Target: Cupin domain-containing protein

Target sequence: MYFHTKANAVQSGRKLDFMRTKLLETAEKVGFNIDGRKMYSSPKTEIIHLDLKFGEVIEMHSNPFDVVFYILEGAGIIETPDEQITVEQDMCIEISAAEPRLIRNIGADSLRVLAVKIF

Starting minibinder sequence: MTPDEREAEAGRQELMRAFRDFIERSSGSLREKLEELLEETEGGIVGNPKKMLAHAKLFVAMLEEFTRSPNFSDEDFARLMKAYTTMNPLP

Structure prediction before any mutation:
Amino acid sequence: MYFHTKANAVQSGRKLDFMRTKLLETAEKVGFNIDGRKMYSSPKTEIIHLDLKFGEVIEMHSNPFDVVFYILEGAGIIETPDEQITVEQDMCIEISAAEPRLIRNIGADSLRVLAVKIF
Amino acid sequence: MTPDEREAEAGRQELMRAFRDFIERSSGSLREKLEELLEETEGGIVGNPKKMLAHAKLFVAMLEEFTRSPNFSDEDFARLMKAYTTMNPLP
């Protein structure tokens, strides 16, 4: 675990949160049975690291905001009511607000996805 | 109830409170529309993905009505989004 110098910043009497970091192992776990980690949250944006294990699925659902999925590792399927696409490492997929989607790991290894919620 | 389910329910309750607070500042046909939508979102959604989907659709409809209101602020939006993402953390 890395410590940053919060105490020193406070003692300097200035608001010095110009660079803030978060590690996966210390991030808030979200996502029910799916390993999701909240890596960043602001009024405009939330970033979730998803690690779907072998056979795991985030079932069909929708949200009231746009989301971008960037595939960090592995292979999967993203499905909407009208289409289904195979996704792989370094693909970027935008899903509009209200559009139902499902994410499925089709590989033997983890499907790691960076999800960026845009409020 | 699991810890995740407890947090999601707390998020839902916080979302419902935020809706009610905004509705109380609304009037006329807008308020009536928002009250109707709010009634359709009542009930628990914990552990029920189909209910989450139905609530998400209604929540989008409510947000569209909210953004038409001259009293809807950036703080209102941030509060609603924070509560929603607590209720439903799945992207």

All structures and outcomes here are computed, so each verdict describes a predicted interface that no experiment has checked.

## Design 1

The starting binder is the first template. What does A8→L/P91→V do, in its helix 1 and C-terminal tail?

Prediction: The pair is expected to destabilize the complex severely and is dropped. In the template, A8 rests on target F32, while P91 sits against target L50, F69 and A115 and hydrogen-bonds through its backbone to target N63. The variant has no reliable pose, so the effects of the two edits cannot be separated.

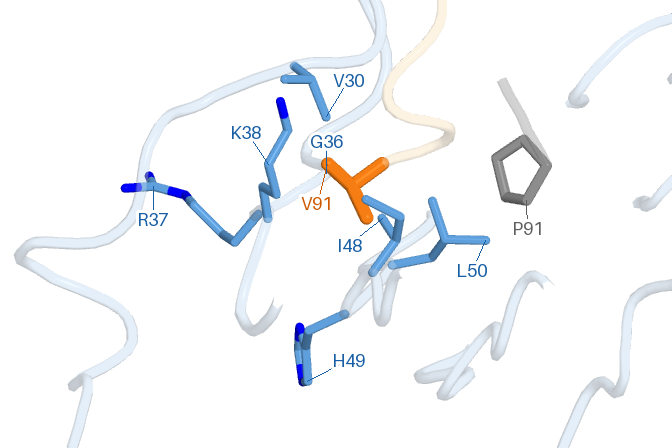
P91→V laid onto the template's pose, with the old side chain gray, the new one orange and target residues, including V30, I48 and L50, blue. In every panel, a dashed line is a polar contact in that particular model; a bond that most other predictions lack is treated as absent in the text.

## Design 2

How does the binder fare with two charges in its tail, N88→K/L90→E?

Prediction: The edits are highly damaging, leaving no dependable model of the complex, and the template stays. Binder N88 and the backbone of L90 both hydrogen-bond to target N63, and the leucine lies against target G31, F32, I58 and H61. Glutamate probably suits that largely nonpolar patch poorly, though the lysine may also contribute.

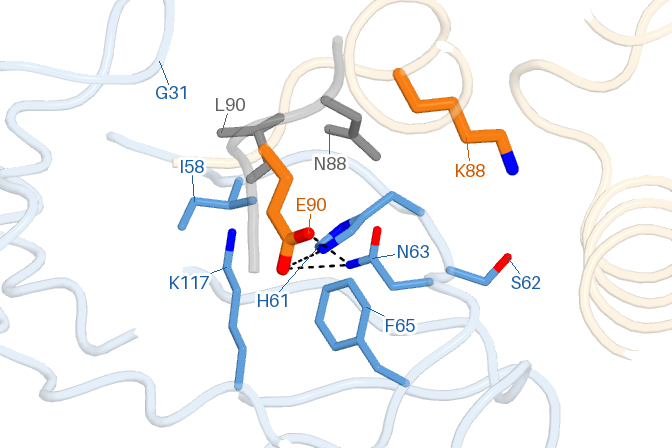
N88→K/L90→E, shown with target I58, H61, N63 and K117.

## Design 3

What follows from V60→T/P89→A, in the binder's helix 3 and tail?

Prediction: The complex is strongly destabilized, and neither edit is kept. In the template, V60 touches target P64, and P89 lies on target V30 and F32 with its backbone bonded to target K117. Threonine adds a hydroxyl at a nonpolar contact, and alanine frees a backbone that proline restrains. Either could matter, but the variant cannot be placed with confidence.

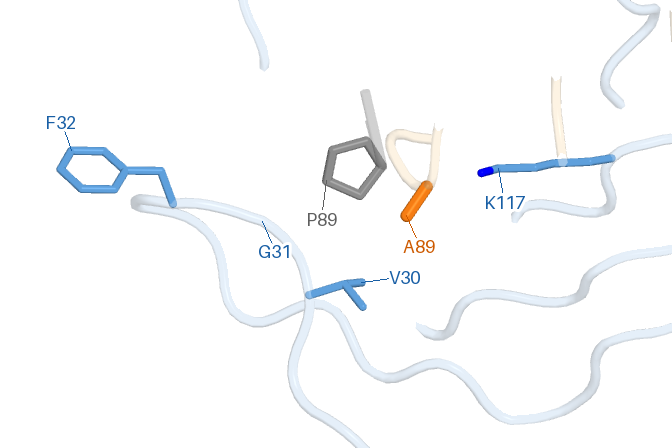
P89→A beside target V30, G31, F32 and K117.

## Design 4

What if the binder's helix 4 loses a hydroxyl and its tail gains a leucine, Y84→F/P89→L?

Prediction: This is very damaging, so the template is unchanged. Binder Y84 lies along target N63, P64 and F65, hydrogen-bonding to N63 and the backbone of target S62. Phenylalanine keeps the ring without the bonding group, while leucine makes the tail more flexible beside target F32. No trustworthy pose emerges to show which matters.

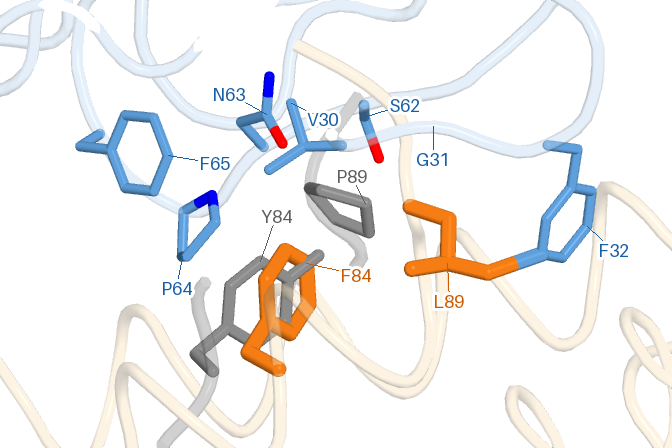
Y84→F/P89→L with target F32, S62, N63, P64 and F65.

## Design 5

How do glutamates at both ends of the binder, D4→E/P89→E, affect the complex?

Prediction: They destabilize it greatly and are discarded. In helix 1, binder D4 touches target F32 and bonds to its backbone; glutamate keeps the charge but reaches farther. P89→E puts a flexible, charged side chain where a rigid ring meets target V30 and F32. That is a plausible cost, although the variant's position is too uncertain to confirm it.

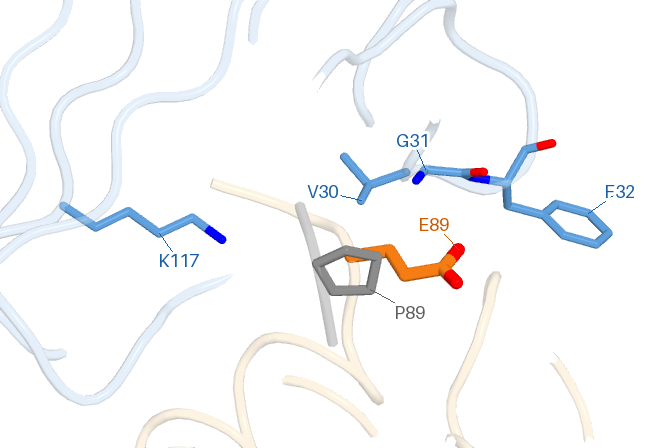
P89→E near target V30, F32 and K117.

## Design 6

What happens when phenylalanines in binder helices 3 and 4 are replaced, F59→M/F77→L?

Prediction: The pair stabilizes the modelled complex substantially, and this design becomes the template. Binder M59 keeps the contact with target P64, whereas L77 gives up the one with target F119. Elsewhere, binder A56 gains target N63 and binder V60 gains target A97, but binder Y84 loses its bond to target S62. These mixed changes do not explain so large a gain; perhaps smaller side chains let the helices settle better.

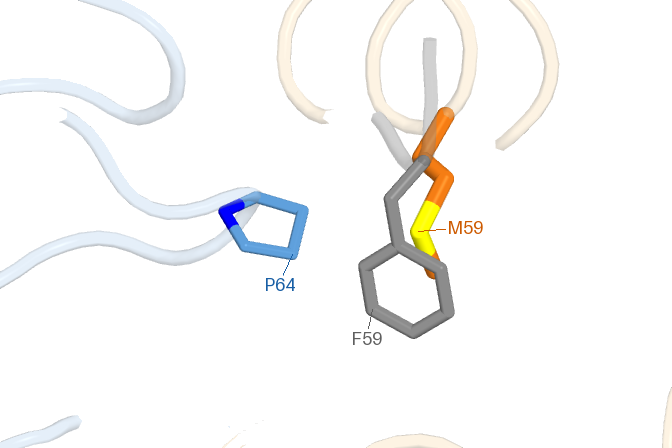
F59→M beside target P64, with the old binder laid onto the new pose.

## Design 7

How does the new template respond to A78→V/L90→E, in helix 4 and the tail?

Prediction: The combination is severely damaging and is left behind. Binder A78 fits against target P43, where valine would need more room. Binder L90 covers target F32 and H61, and burying a carboxylate there would mean stripping away its water. As in design 2, no reliable pose is found, which casts suspicion on the shared L90→E without isolating it.

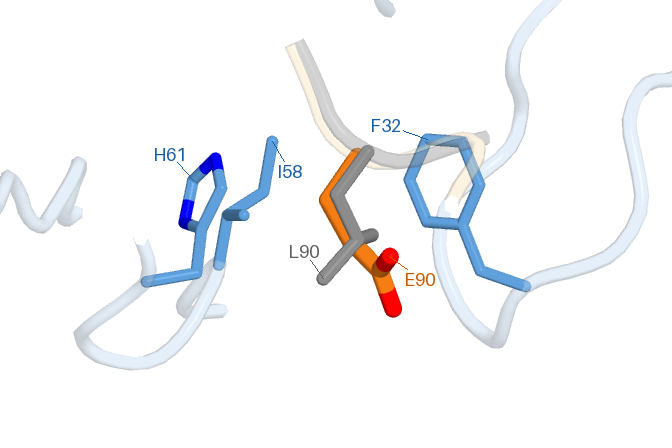
L90→E with target F32, I58 and H61.

## Design 8

What is the effect of D4→E/L53→E, in binder helices 1 and 3?

Prediction: The complex is destabilized, and the template stands. Binder L53 leans on target H61, S62 and P100, but E53 only grazes S62. Binder E4 likewise just brushes target G31 and F32, where D4 sits against G31. Binder A56 and V60 also lose contacts, suggesting that helix 3 is less well seated.

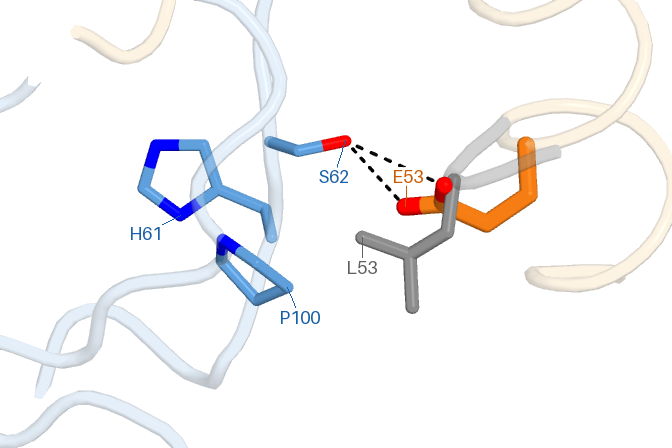
L53→E alongside target H61, S62 and P100.

## Design 9

What comes of an aromatic ring in binder helix 1 and a positive charge in helix 3, D4→F/L63→K?

Prediction: Together they are highly advantageous, and both enter the template. Binder F4 spreads over target G31, F32 and N33, where aspartate meets only G31. Binder L63 hardly reaches target P64, but K63 hydrogen-bonds to the backbone of target F119. In helix 4, binder D74 gains a salt bridge with target K44, and binder K82 a hydrogen bond to target S41. Broader packing and new polar links may both contribute.

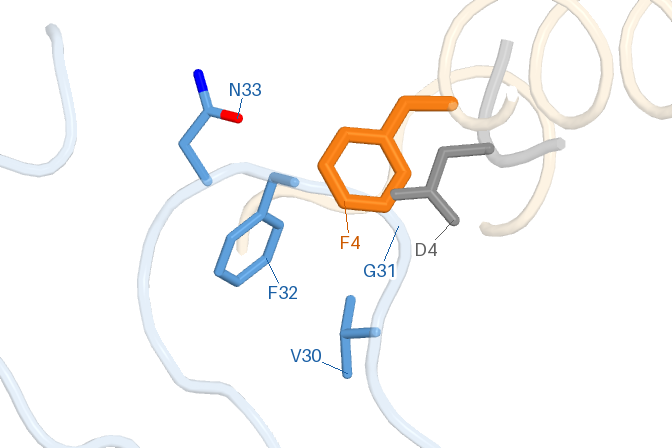
D4→F with target V30, G31, F32 and N33.

## Design 10

What does K63→F/N88→Q do, in the binder's helix 3 and tail?

Prediction: It destabilizes the complex markedly and is not adopted. Binder Q88 preserves asparagine's hydrogen bonds to target N63 and the backbone of target S62. Binder F63 touches target P64 but forfeits lysine's bond to the target F119 backbone. That loss is the more visible explanation, although fitting the longer glutamine may carry its own cost.

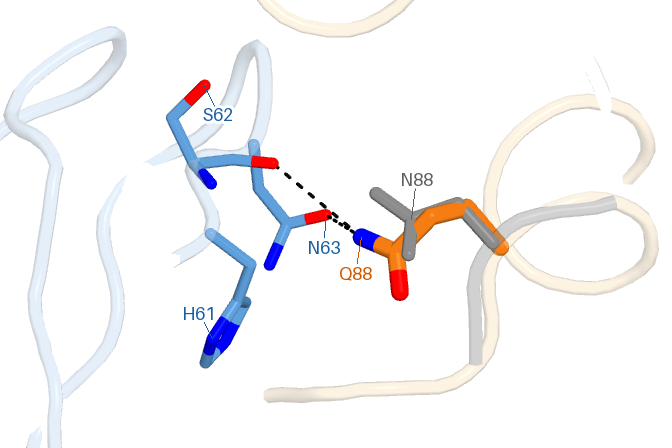
N88→Q next to target H61, S62 and N63.

## Design 11

How does the binder take L53→R/P91→V, in helix 3 and at its C-terminus?

Prediction: The edits are tolerated, with no clear gain, so the template remains. Binder R53 keeps leucine's contact with target P100 and adds a salt bridge to target E99. Binder V91 loses target F32 but still meets target L50, F69 and A115, its backbone bonded to target H61. Since valine can serve here, A8→L becomes the likelier problem in design 1, though the templates differ.

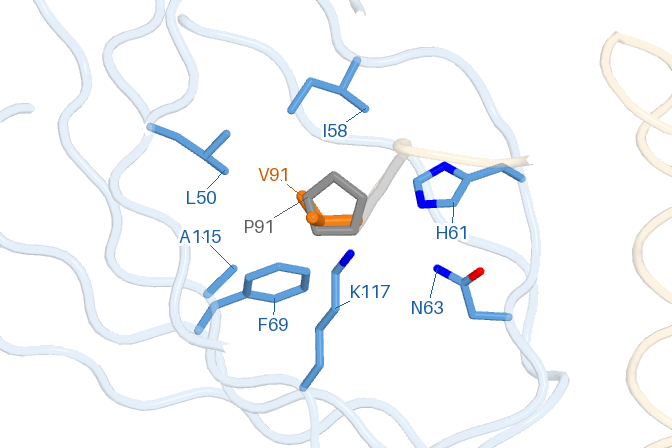
P91→V among target L50, H61, F69 and A115.

## Design 12

What if aliphatic side chains replace rings in the binder's helix 4 and tail, Y84→L/P89→V?

Prediction: Heavy damage results, and the edits are set aside. In the template, Y84 lies against target N63 and P64, and P89 against target F32. Leucine lacks tyrosine's flat face, and valine lacks proline's backbone restraint. With no credible pose to inspect, one can only infer that nonpolar character is not enough in at least one of these places.

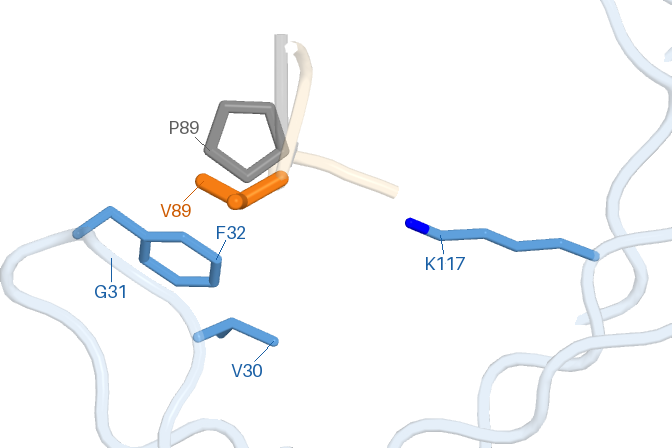
P89→V shown with target V30, F32 and K117.

## Design 13

How do a glycine in binder helix 3 and a charge reversal in helix 4, A56→G/K82→E, play out?

Prediction: They destabilize the complex and are not retained. Binder K82 hydrogen-bonds to target S41 and the backbone of target S42 while resting on target F119; E82 makes no lasting contact. Binder G56 loses alanine's contact with target A98 and only skims target P64. Both losses probably count, and glycine may also loosen the helix.

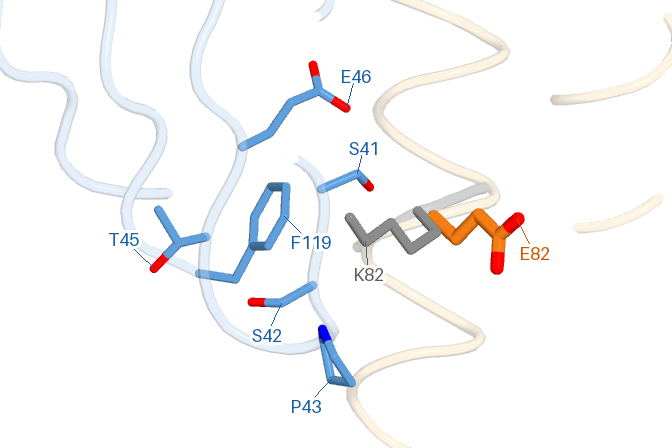
K82→E near target S41, S42, E46 and F119.

## Design 14

What results from L53→K/Y84→F, in binder helices 3 and 4?

Prediction: The change is about neutral, and the template is kept. Binder K53 still touches target P100, presumably through its hydrocarbon stem, and binder F84 meets target N63 and P64 as tyrosine does. The hydroxyl makes no bond to the target in this template and appears dispensable. That hints at P89→L as the trouble in design 4, although binder Y84 does form hydrogen bonds in the starting template.

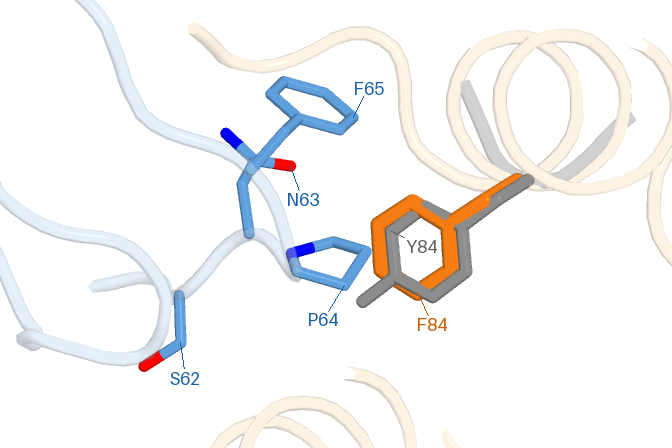
Y84→F beside target S62, N63, P64 and F65.

## Design 15

What happens when the binder's tail prolines become polar, P89→Q/P91→D?

Prediction: The swap is damaging, so both prolines stay. Binder Q89 makes only glancing contact with target G31 and F32. Binder D91 hydrogen-bonds to target H61 and N63 and still touches target F69, but loses target F32, L50 and A115. Between them, binder L90 loses its backbone bond to target N63. The new bonds apparently do not repay the lost nonpolar fit.

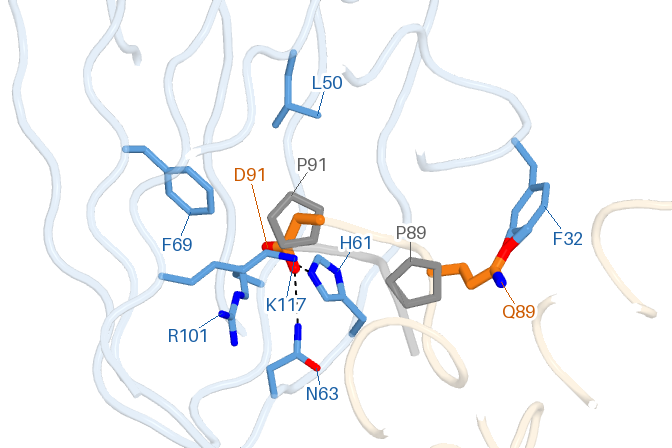
P89→Q/P91→D with target F32, L50, H61, N63 and F69.

## Design 16

How does F4→L/Y84→N, in binder helices 1 and 4, compare with the template?

Prediction: It destabilizes the complex and is passed over. Binder L4 has no persistent contact, where F4 spans target G31, F32 and N33. Binder N84 stays on target P64 and trades packing against target N63 for a hydrogen bond, while binder K82 loses its bonds to target S41 and S42. The smaller side chains probably cover these surfaces less well than rings.

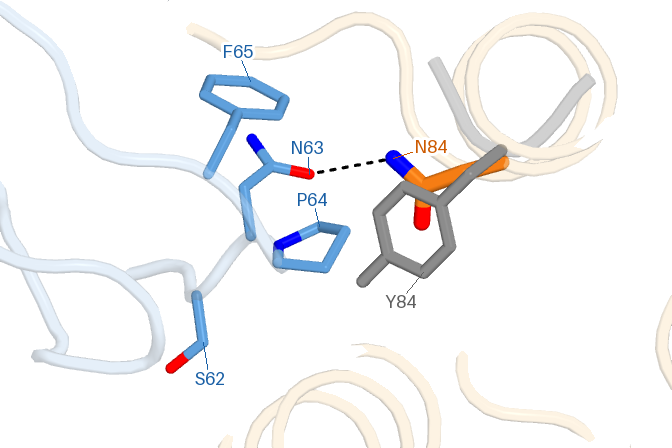
Y84→N alongside target S62, N63, P64 and F65.

## Design 17

What about a longer side chain in binder helix 3 and a shorter one in helix 4, A56→R/T85→A?

Prediction: This pairing is damaging, and the template holds. Binder R56 leaves target A98 and bonds to the backbone of target S62. Binder A85 touches target F65 and F119 but lacks threonine's hydrogen bond to target K117. Binder E7 gains a salt bridge to target K38, yet binder F4, L53 and D74 lose target F32, P100 and K44 respectively, suggesting an unfavorable shift across the interface.

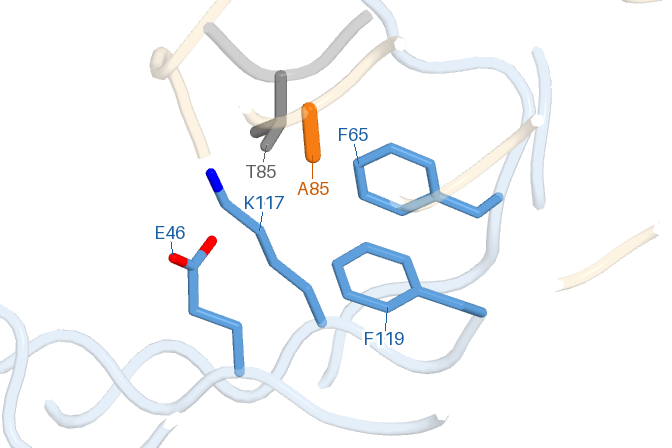
T85→A among target E46, F65, K117 and F119.

## What the predictions favor

The best binder overall is design 9, which carries D4→F/F59→M/L63→K/F77→L. Its interface is modelled with confidence, and it is predicted to form a far more stable complex than the starting binder.

Final sequence: MTPFEREAEAGRQELMRAFRDFIERSSGSLREKLEELLEETEGGIVGNPKKMLAHAKLMVAMKEEFTRSPNFSDEDLARLMKAYTTMNPLP

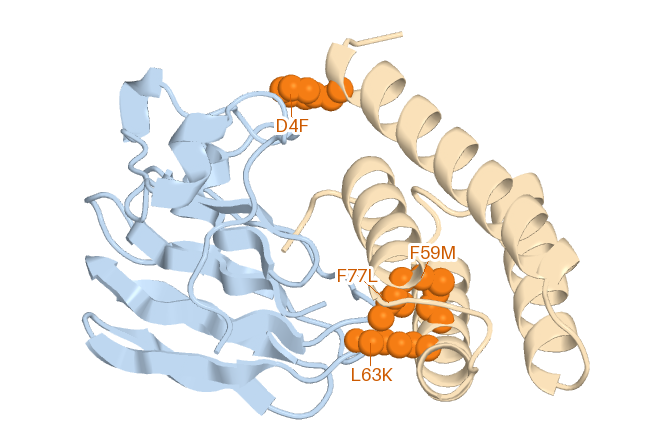
The whole final complex, with the target pale blue, the binder pale orange and the side chains that differ from the start as orange spheres.

The predictions favor a nonpolar binder tail: P89 on target F32, L90 against target F32, I58 and H61, and proline or valine at position 91 against the target's strand residues L50, F69 and A115. Just before these, binder N88 supplies hydrogen bonds to target S62 and N63.

On the binder's helices, they favor phenylalanine at position 4 across target G31 to N33, an aromatic ring at 84 on target N63 and P64, and a small alanine at 56. Binder M59 and L77 are favored as a pair over phenylalanines, while position 53 accepts leucine, lysine or arginine against target P100. Polar links complete the interface, from binder K63 to the target F119 backbone, D74 to target K44, K82 to target S41 and S42, and T85 to target K117.

Because the edits come in pairs, each single-position preference is an inference. With that caution, the predictions argue against replacing binder P89, placing acidic side chains at binder positions 53, 82, 90 or 91, removing the rings at 4 and 84, or giving up the hydrogen-bonding side chains at 63, 82 and 85.